# Substitutions in an antibody Fv against a Lacihabitans response regulator

The target is a response regulator from Lacihabitans: MKILAADDQPIVLKSLTHMLKEAGFEVHGSNNGQGAIEIFDSENPSLVIIDLFMPIKSGFEVIDHIRNLKKSKIPIIIMSGITDDATILKAFNFGADDYIEKPLGLNQVILRIKKLLKLT

The starting Fv, with heavy and light chains each numbered sequentially: VH: QVQLVQSGGGLVQPGGSLRVSCAASGFTLSKYFMDWVRQAPGKGFEWVGRSFSKEHNYTTEYAASVRGRFTISRHTSEDLLYLELNTVKTEDTAVYFCARMPYLGRPSSSNDDNREIWGQGTMVTVSS VL: DIQMTQSPSSVSASVGDRVIITCRASQGVSFFLAWYQQKPGRAPRLLIYDISNLESGVPSRFSGRGSGTEFTLTINSLQPEDFATYYCQQYFSSALTFGGGTKVEIK

Predicted complex (target, then binder):
């Protein structure tokens, strides 16, 4: 099962990739939003986990590509250090299915992924 | 009191170089994304570029019109933001503004004022 | 880049008039739309963010509405201090873009 993971912080992306691979997922990573869009189009992942604020293209632009251009309904998890209610609501209104706070929420990421994939 | 105070600017010949500075006071610059926006005389606004926050290793982005010619940098210990204009053209003539735009990025802490703040603007004239 | 088109380019109005300014985006910008006021020789002042939210200290005579690609700024009773140029701005894309401006002039 393929997961797209994108975050411009190298330590976060590396740690997330390691955790997902140990859980048995095939992981395709990117350090920016444009790379994430390209991976989405080429690999057709089952779930996407991305940061909101990345260089080149933001997480909002990635969500827009997935939901509005590609019309995909696959689960999208946002991971962000931003925790204000207004930003979280924007992410959900834009089409995210879950929002995980960095770094405290990283230890919950596998459980959140399994929950979303079983809700199909 | 939270403000951005700009300095530098002036006249430069085509092909030359110039630096514009932006000083933050009343807040911690490293926590914020910072943008440069310009306005040519009698015209609207054009985004020039962005410096991401310390959390994002101060990564920079540029508008296509200036990419490869302009550089955004920071003096992190002094709360200073710079825009270096290199290989300038006459179409670079504008008032240059630095701005803090919290809706484009947010600090990891909610202790600071989150209002949008603009510097007063600095005129750069490129003339042969 | 997302192109932002404003209309009209200018409007002549009297104190007390209702002024409506229109902004169209070349593609959807969701709710990532702001309005600015600028007076000559000054930095722009944020009036409205996220389509319809008034920035702190902005009078309630200013209002915004719209969705997707079409947005309006309304000034419901023009005051002497409102004679200025107004700009819309999208922040959906990382490359920010602004409308061409609408100059509101005294009749």
């Amino acid at each position: 099962m393929k997961i797209l993971a994108a975050d411009d912080q190298p330590i976060v992306l590396k740690s997330l990739t390691h955790m997902l691979k140990e859980a048995g997922f095939e992981v395709h990573g990117s350090n920016n939003g444009q790379g994430a869009i390209e991976i989405f189009d080429s690999e057709n992942p089952s779930l996407v986990i991305i940061d909101l604020f990345m260089p080149i293209k933001s997480g909002f632009e990635v969500i827009d590509h997935i939901r509005n251009l590609k019309k995909s309904k696959i689960p999208i998890i946002i991971m962000s250090g931003i925790t204000d209610d207004a930003t979280i609501l924007k992410a959900f209104n834009f089409g995210a299915d879950d929002y995980i706070e960095k770094p405290l929420g990283l230890n919950q990421v596998i459980l959140r992924i399994k929950k979303l994939l079983k809700l199909t | 009191q939270v403000q951005l105070v700009q300095s530098g600017g002036g006249l430069v010949q085509p092909g030359g170089s110039l630096r514009v500075s932006c000083a933050a006071s009343g807040f911690t610059l490293s926590k914020y994304f910072m943008d440069w926006v310009r306005q040519a005389p009698g015209k609207g606004f054009e985004w020039v570029g962005r410096s991401f926050s310390k959390e994002h290793n101060y990564t920079t982005e540029y508008a296509a019109s200036v990419r490869g010619r302009f550089t955004i940098s920071r003096h992190t210990s002094e709360d200073l933001l710079y825009l270096e204009l290199n290989t300038v053209k006459t179409e670079d003539t504008a008032v240059y503004f630095c701005a803090r735009m919290p809706y484009l990025g947010r600090p990891s802490s909610s202790n600071d004022d989150n209002r949008e703040i603009w510097g007063q603007g600095t005129m750069v004239t490129v003339s042969s | 880049d997302i192109q932002m088109t404003q209309s009209p380019s200018s409007v002549s109005a009297s104190v007390g008039d209702r002024v409506i300014i229109t902004c169209r985006a070349s593609q959807g910008v969701s709710f990532f739309l702001a309005w600015y006021q600028q007076k000559p020789g000054r930095a722009p002042r944020l009036l409205i963010y996220d389509i319809s939210n008034l920035e702190s200290g902005v009078p309630s005579r200013f209002s915004g509405r719209g969705s997707g690609t079409e947005f309006t700024l309304t000034i419901n009773s023009l005051q002497p201090e409102d004679f200025a140029t107004y700009y819309c701005q999208q922040y959906f894309s990382s490359a920010l873009t602004f409308g061409g401006g609408t100059k509101v002039e005294i009749k």

All structures and binding changes here are computed from models of the interface, and none is measured.

## Round 1

Carrying heavy E55N and light F92I, the binder is predicted to bind far worse than the starting design, our first reference. Light F92, in CDR-L3, lies against target E61, D64 and F94, whereas heavy E55 only grazes target Q9 and G81. The variant cannot be placed reliably. Losing the aromatic ring seems the likelier cause, though the substitutions are not separated.

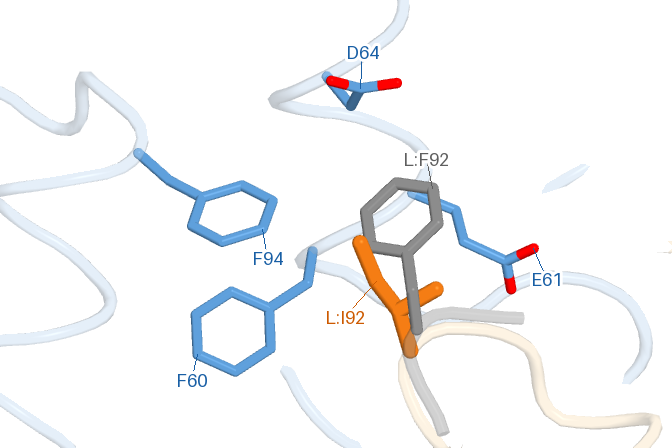
Light F92I beside target F60, E61, D64 and F94, with the old side chain gray, the new one orange and target residues blue. In every panel, a dashed line is a polar contact in that particular model; a bond that most other predictions lack is treated as absent in the text.

## Round 2

The heavy G105E, light S30F variant is expected to bind about as well as the reference, which stays. In CDR-L1, light F30 keeps the serine's contact with target F94 and reaches target D64, while light F31 also meets target F94. Heavy G105 brushed target F53, but the glutamate finds no lasting partner. The added packing brings no net gain in this pairing.

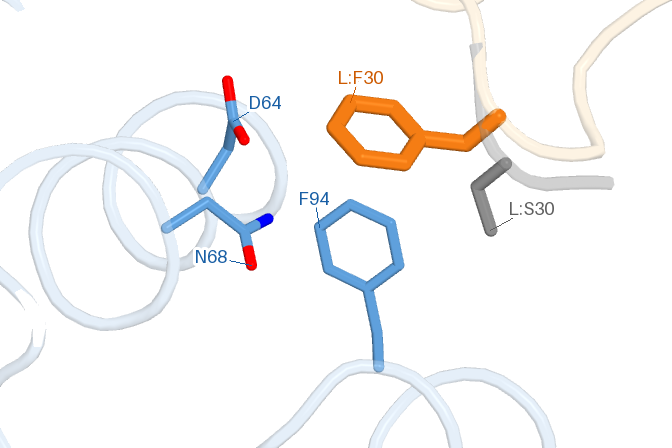
Light S30F with target D64, N68 and F94.

## Round 3

In the modelled complex, the light F92V, light S94L variant binds far less favorably than the reference. Valine removes the ring that lay on target E61, D64 and F94. Leucine replaces a serine that hydrogen-bonded to the target I56 backbone and, through its own backbone, to target E61. No convincing arrangement emerges, so either CDR-L3 change could be responsible.

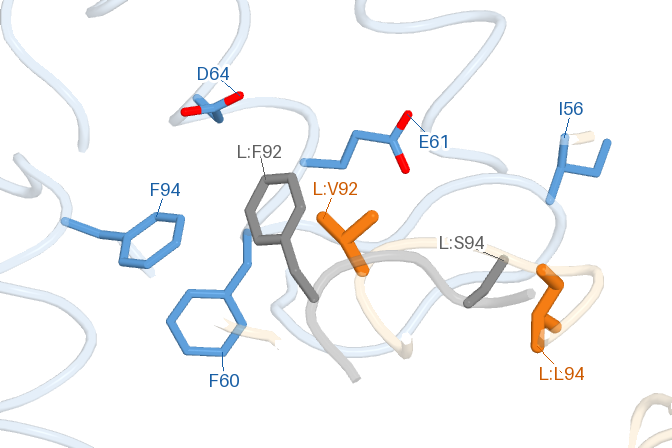
Light F92V and light S94L with target I56, F60, E61, D64 and F94.

## Round 4

Next come heavy L104P and light S30W, and the result is a tighter predicted binder, which becomes the reference. Where serine met only target F94, light W30 packs against target D64, N68 and F94 and hydrogen-bonds to that aspartate. An indole offers both a broad face and an NH donor, which plausibly suits this partly aromatic, partly polar surface.

In CDR-H3, heavy L104 hardly reached target F53, whereas proline rests on target F53 and F60 and may stiffen the loop. Heavy R106 gives up its packing on target D84. Either substitution, or both, could supply the gain.

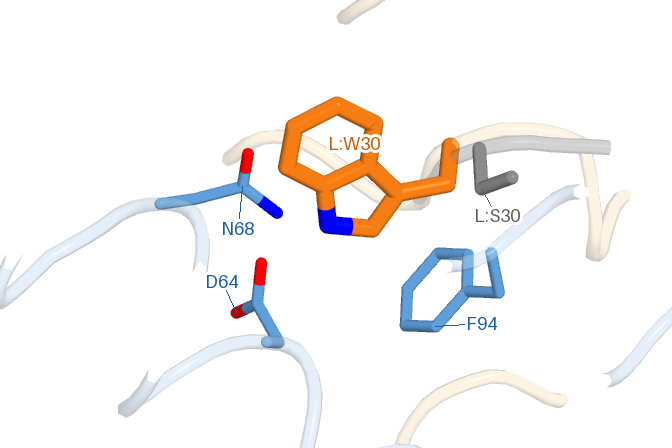
Light S30W with target D64, N68 and F94.

## Round 5

With heavy H56N and heavy N57V, the binder appears in the model to bind less tightly. Heavy H56, in CDR-H2, packed against target D8 and F53, hydrogen-bonding to the former and to the latter's backbone. Asparagine keeps only the bond to target D8. Heavy position 57 just skims target P10 either way, so I suspect the missing imidazole. The heavy E55 salt bridge to target K102 also goes, as does light F32's contact with target K90.

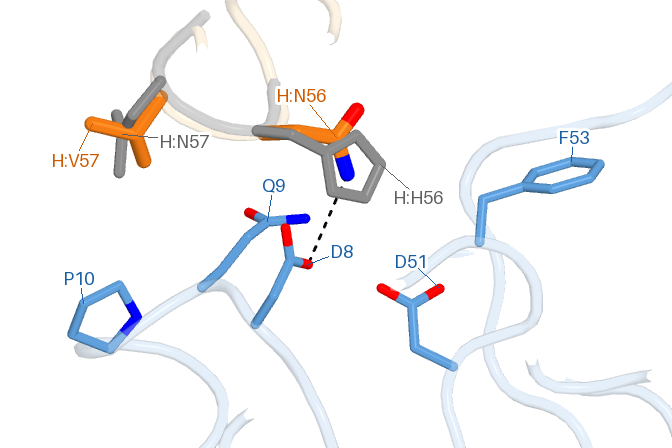
Heavy H56N and heavy N57V with target D8, Q9, P10 and F53.

## Round 6

Carrying heavy E55D and heavy N57V, the binder is essentially unchanged in predicted binding, and the reference stands. The shorter aspartate loses the salt bridge to target K102 and only grazes target Q9, while valine remains peripheral near target D8 and P10. Light S94 gains a backbone hydrogen bond to target E61, and light F32 leaves target K90. Those lost contacts look dispensable, which points further toward heavy H56N in round 5.

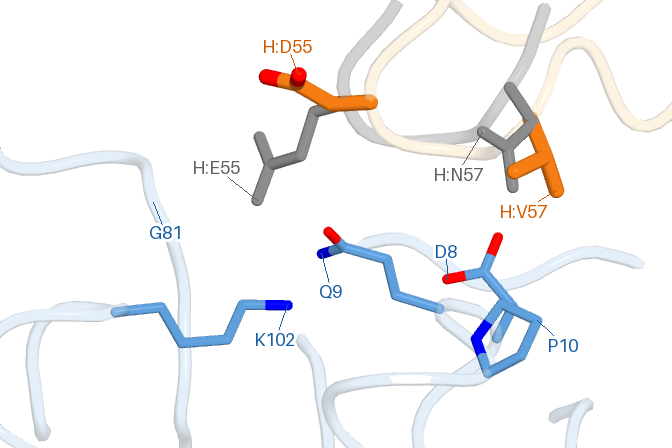
Heavy E55D and heavy N57V with target D8, Q9, P10 and K102.

## Round 7

The heavy F52T, light W30V variant is predicted to bind far worse. Heavy F52 covered target M54 and P55, and light W30 spanned target D64, N68 and F94. Small, beta-branched residues probably cannot fill the space of these rings, but without a trustworthy model of the variant the loss cannot be apportioned.

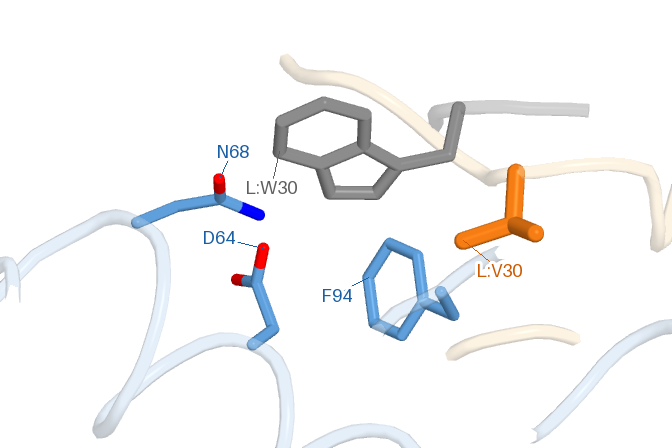
Light W30V with target D64, N68 and F94.

## Round 8

In the computed complex, the heavy F33L, light F92N variant binds much less favorably than the reference. Heavy F33, in CDR-H1, sat against target F53, and light F92 against target E61, D64 and F94. Both rings are gone, and no dependable binding geometry is found. Replacing light F92 again accompanies a large loss, though again alongside another change.

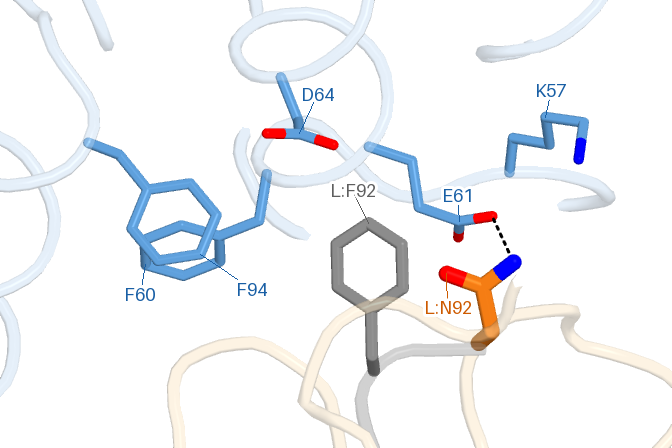
Light F92N with target K57, F60, E61, D64 and F94.

## Round 9

Here the substitutions are heavy F52A and heavy R106F, giving a looser predicted binder than the reference. Alanine no longer reaches target M54 and P55. Heavy position 106 trades a backbone hydrogen bond to target K90 for packing on target F53, but heavy F33 and P104 both lose that residue, so the new ring may simply displace them. Heavy E55 shifts from target K102 to target Q9.

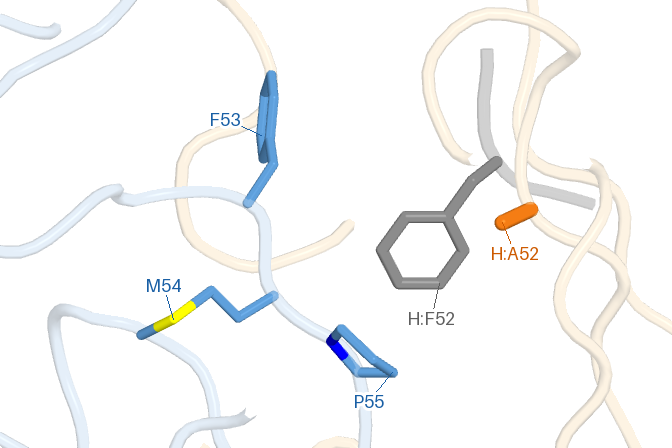
Heavy F52A with target F53, M54 and P55.

## Round 10

With heavy E55N and light F92M, the binder is expected to bind far less tightly. Methionine still touches target E61, D64 and F94. The neutral asparagine forfeits the salt bridge to target K102, and heavy P104 leaves target F60. Since round 6 tolerates losing that bridge, the contacts hardly explain so large a drop. A flexible chain may be a poor stand-in for the ring, or the charge at heavy position 55 may matter.

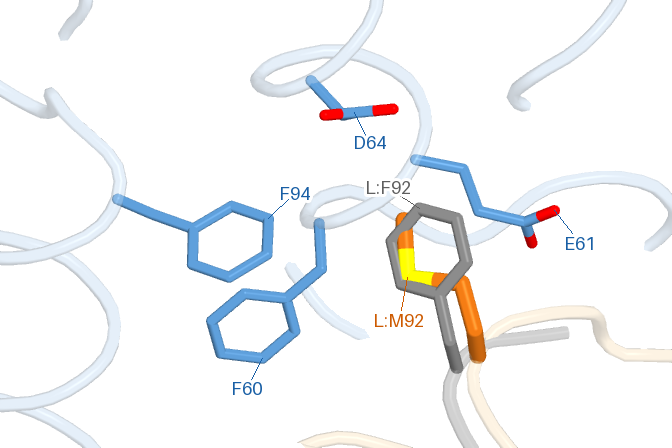
Light F92M with target F60, E61, D64 and F94.

## Round 11

Carrying heavy F33Y and light F31Y, the binder is impaired in predicted binding. Each ring gains only a hydroxyl. Light Y31 still lies against target K90 and F94, but heavy Y33 nearly loses target F53, perhaps because a polar tip fits poorly there. Heavy P104 also leaves target F53, heavy E55 loses target K102, and light F32 loses target K90.

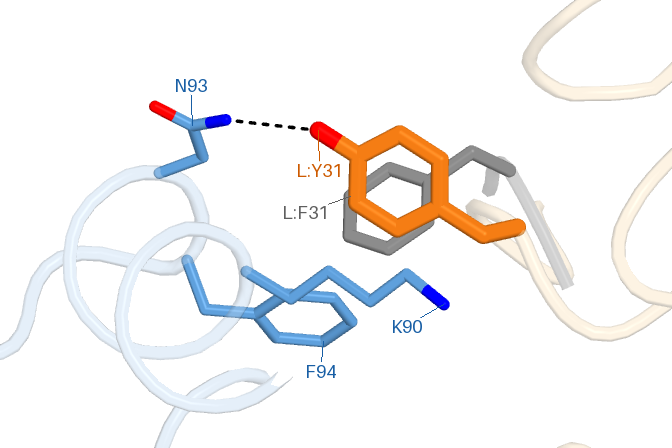
Light F31Y with target K90, N93 and F94.

## Round 12

The heavy F52D, heavy H56K variant is computed to bind far worse. Aspartate puts a charge where phenylalanine covered the nonpolar target M54 and P55. Lysine could in principle pair with target D8, but lacks the flat ring that fitted against target D8 and F53. Both explanations are inferences, since the variant has no reliable placement.

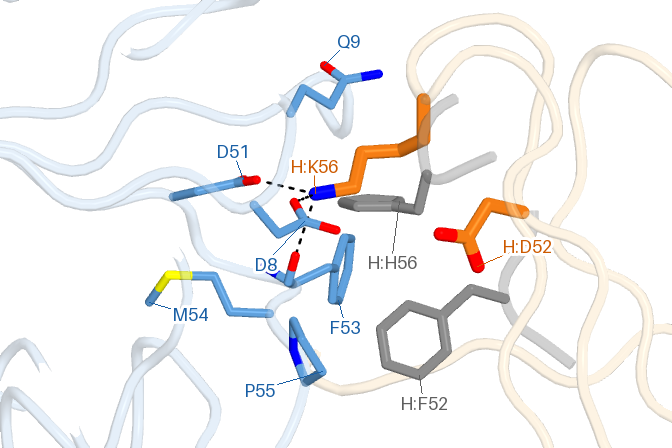
Heavy H56K and heavy F52D with target D8, F53, M54 and P55.

## Round 13

In the modelled complex, the heavy N57V, light S94N variant binds more favorably and becomes the reference. Light S94 had only glancing contact with target I56 and E61, whereas the longer asparagine hydrogen-bonds to the target M54 backbone. An amide is a natural partner for exposed loop backbone. Heavy E61 gains packing on target P55 and light F92 on target F60, while light F32 leaves target K90.

Heavy V57 makes no lasting contact and brought no evident benefit in rounds 5 and 6. Light N94 is therefore the likelier contributor, although it is not tested alone.

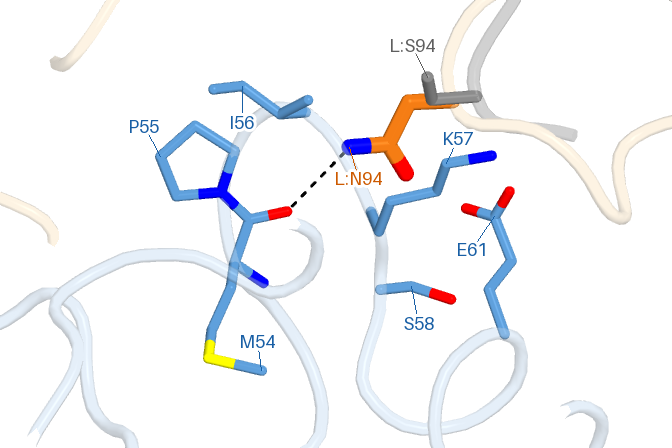
Light S94N with target M54, P55, I56 and E61.

## Round 14

Now heavy H56N is paired with light I51T, and the predicted result is a much looser binder than the new reference. Heavy N56 holds target D8 and bonds to the target F53 backbone, but loses histidine's packing on that residue. Light position 51, in CDR-L2, has no stable target contact before or after.

Light W30 moves from target N68 toward target F60 and I63, light F31 replaces light F32 on target F94, and heavy E61 leaves target P55. The threonine may be disturbing neighboring CDR-L1 indirectly.

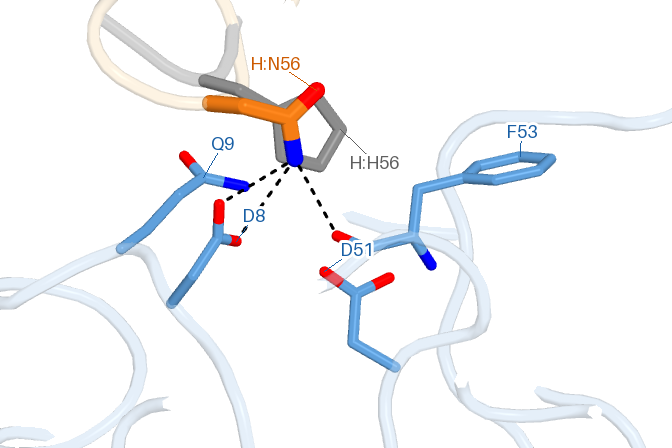
Heavy H56N with target D8, Q9, D51 and F53.

## Round 15

With heavy H56N and heavy Y103R, the binder appears less tightly bound in the model. Asparagine again keeps target D8 without packing on target F53, while heavy R103 touches target F53 as tyrosine did. Heavy E55 exchanges target K102 for target Q9, heavy E61 loses target P55, and light F31 gains target K90. Keeping the hydrogen bond at heavy position 56 seems insufficient.

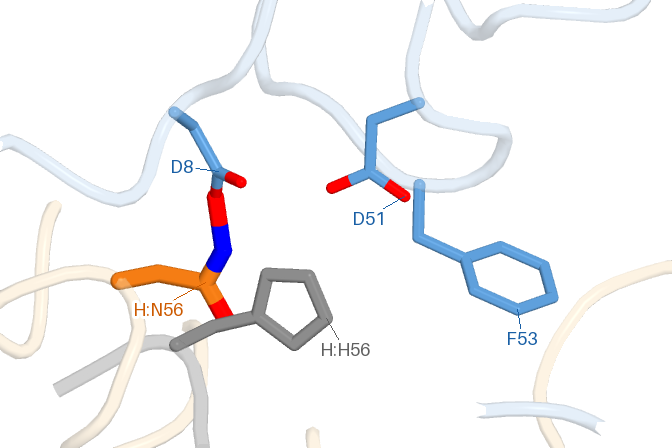
Heavy H56N with target D8, D51 and F53.

## Round 16

Carrying heavy Y103R and heavy S110G, the binder has weaker predicted binding than the reference. Arginine retains contact with target F53, heavy position 110 has no steady partner in either form, and the heavy E55 bridge to target K102 disappears. The contacts say little about why. Arginine may match an aromatic neighbor less well than tyrosine, or glycine may loosen CDR-H3.

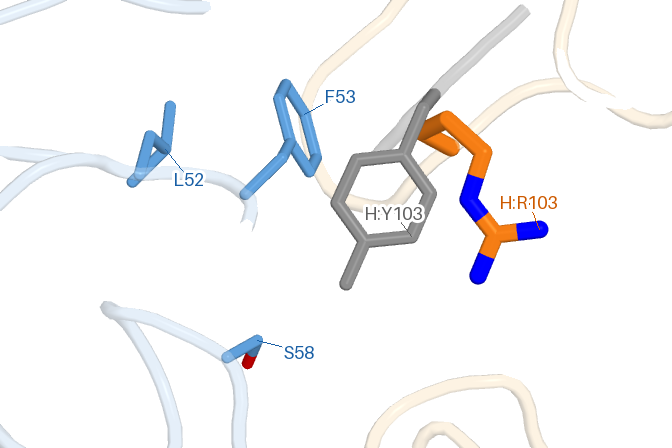
Heavy Y103R with target L52, F53 and S58.

## Round 17

The light W30L, light N94Y variant is predicted to bind far worse. Leucine keeps only target F94, losing target N68 and both the packing and hydrogen bond to target D64. Tyrosine leans on target I56 instead of bonding to the target M54 backbone. Light F92 loses target F60 and F94, and heavy P104 loses target F53. New contacts from light F31 to target F94 and light S93 to target E61 apparently do not compensate.

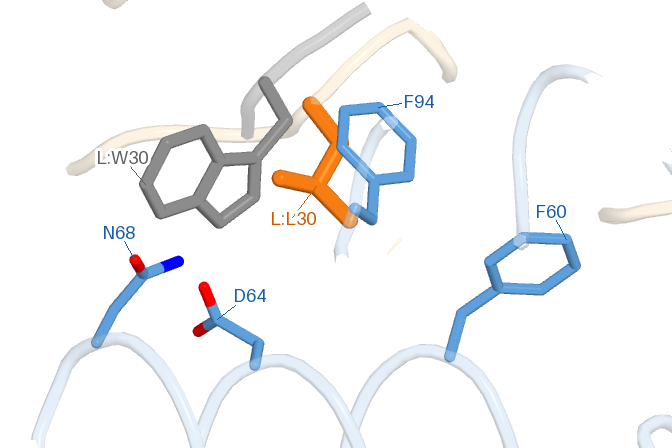
Light W30L with target F60, D64, N68 and F94.

## The final design

The best design is the round 13 reference, carrying heavy N57V and L104P with light S30W and S94N. It is predicted to bind better than the start, with moderate confidence in the modelled interface.

Its sequence is: VH: QVQLVQSGGGLVQPGGSLRVSCAASGFTLSKYFMDWVRQAPGKGFEWVGRSFSKEHVYTTEYAASVRGRFTISRHTSEDLLYLELNTVKTEDTAVYFCARMPYPGRPSSSNDDNREIWGQGTMVTVSS VL: DIQMTQSPSSVSASVGDRVIITCRASQGVWFFLAWYQQKPGRAPRLLIYDISNLESGVPSRFSGRGSGTEFTLTINSLQPEDFATYYCQQYFSNALTFGGGTKVEIK

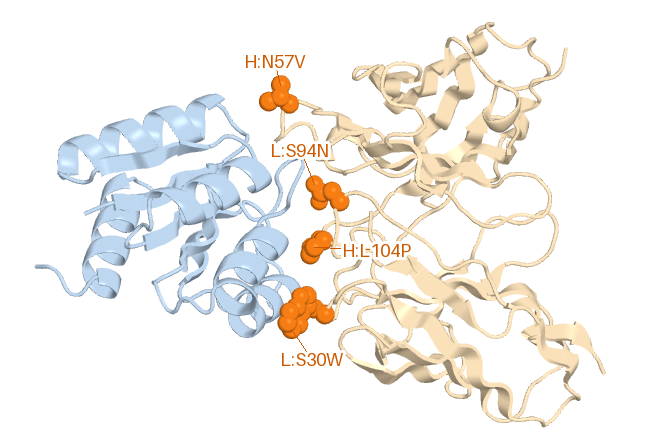
The final complex, with the target pale blue, the binder pale orange and side chains that differ from the start as orange spheres.

## What this target wants

The predictions favor rings against two target patches. On the target loop, F53 is met by heavy F33, H56, Y103 and P104, and M54 and P55 by heavy F52. On the helical surface around target F60, D64 and F94, the favored partners are light W30, F32 and F92.

They also favor well-placed hydrogen bonds: light W30 to target D64, heavy H56 to target D8, and light N94 to the target M54 backbone. Heavy T59 and E61 add packing on target P55, and light D50 pairs with target K90. The bridge from heavy E55 to target K102 looks less essential, although only acidic residues at that position accompany good outcomes.

The models argue against shrinking or charging the interface rings, especially light F92, heavy F52 and heavy H56, and against aliphatic residues at light position 30 or bulky hydrophobic ones at light position 94. Because substitutions always come in pairs here, each preference is an inference, firmest where different pairings agree.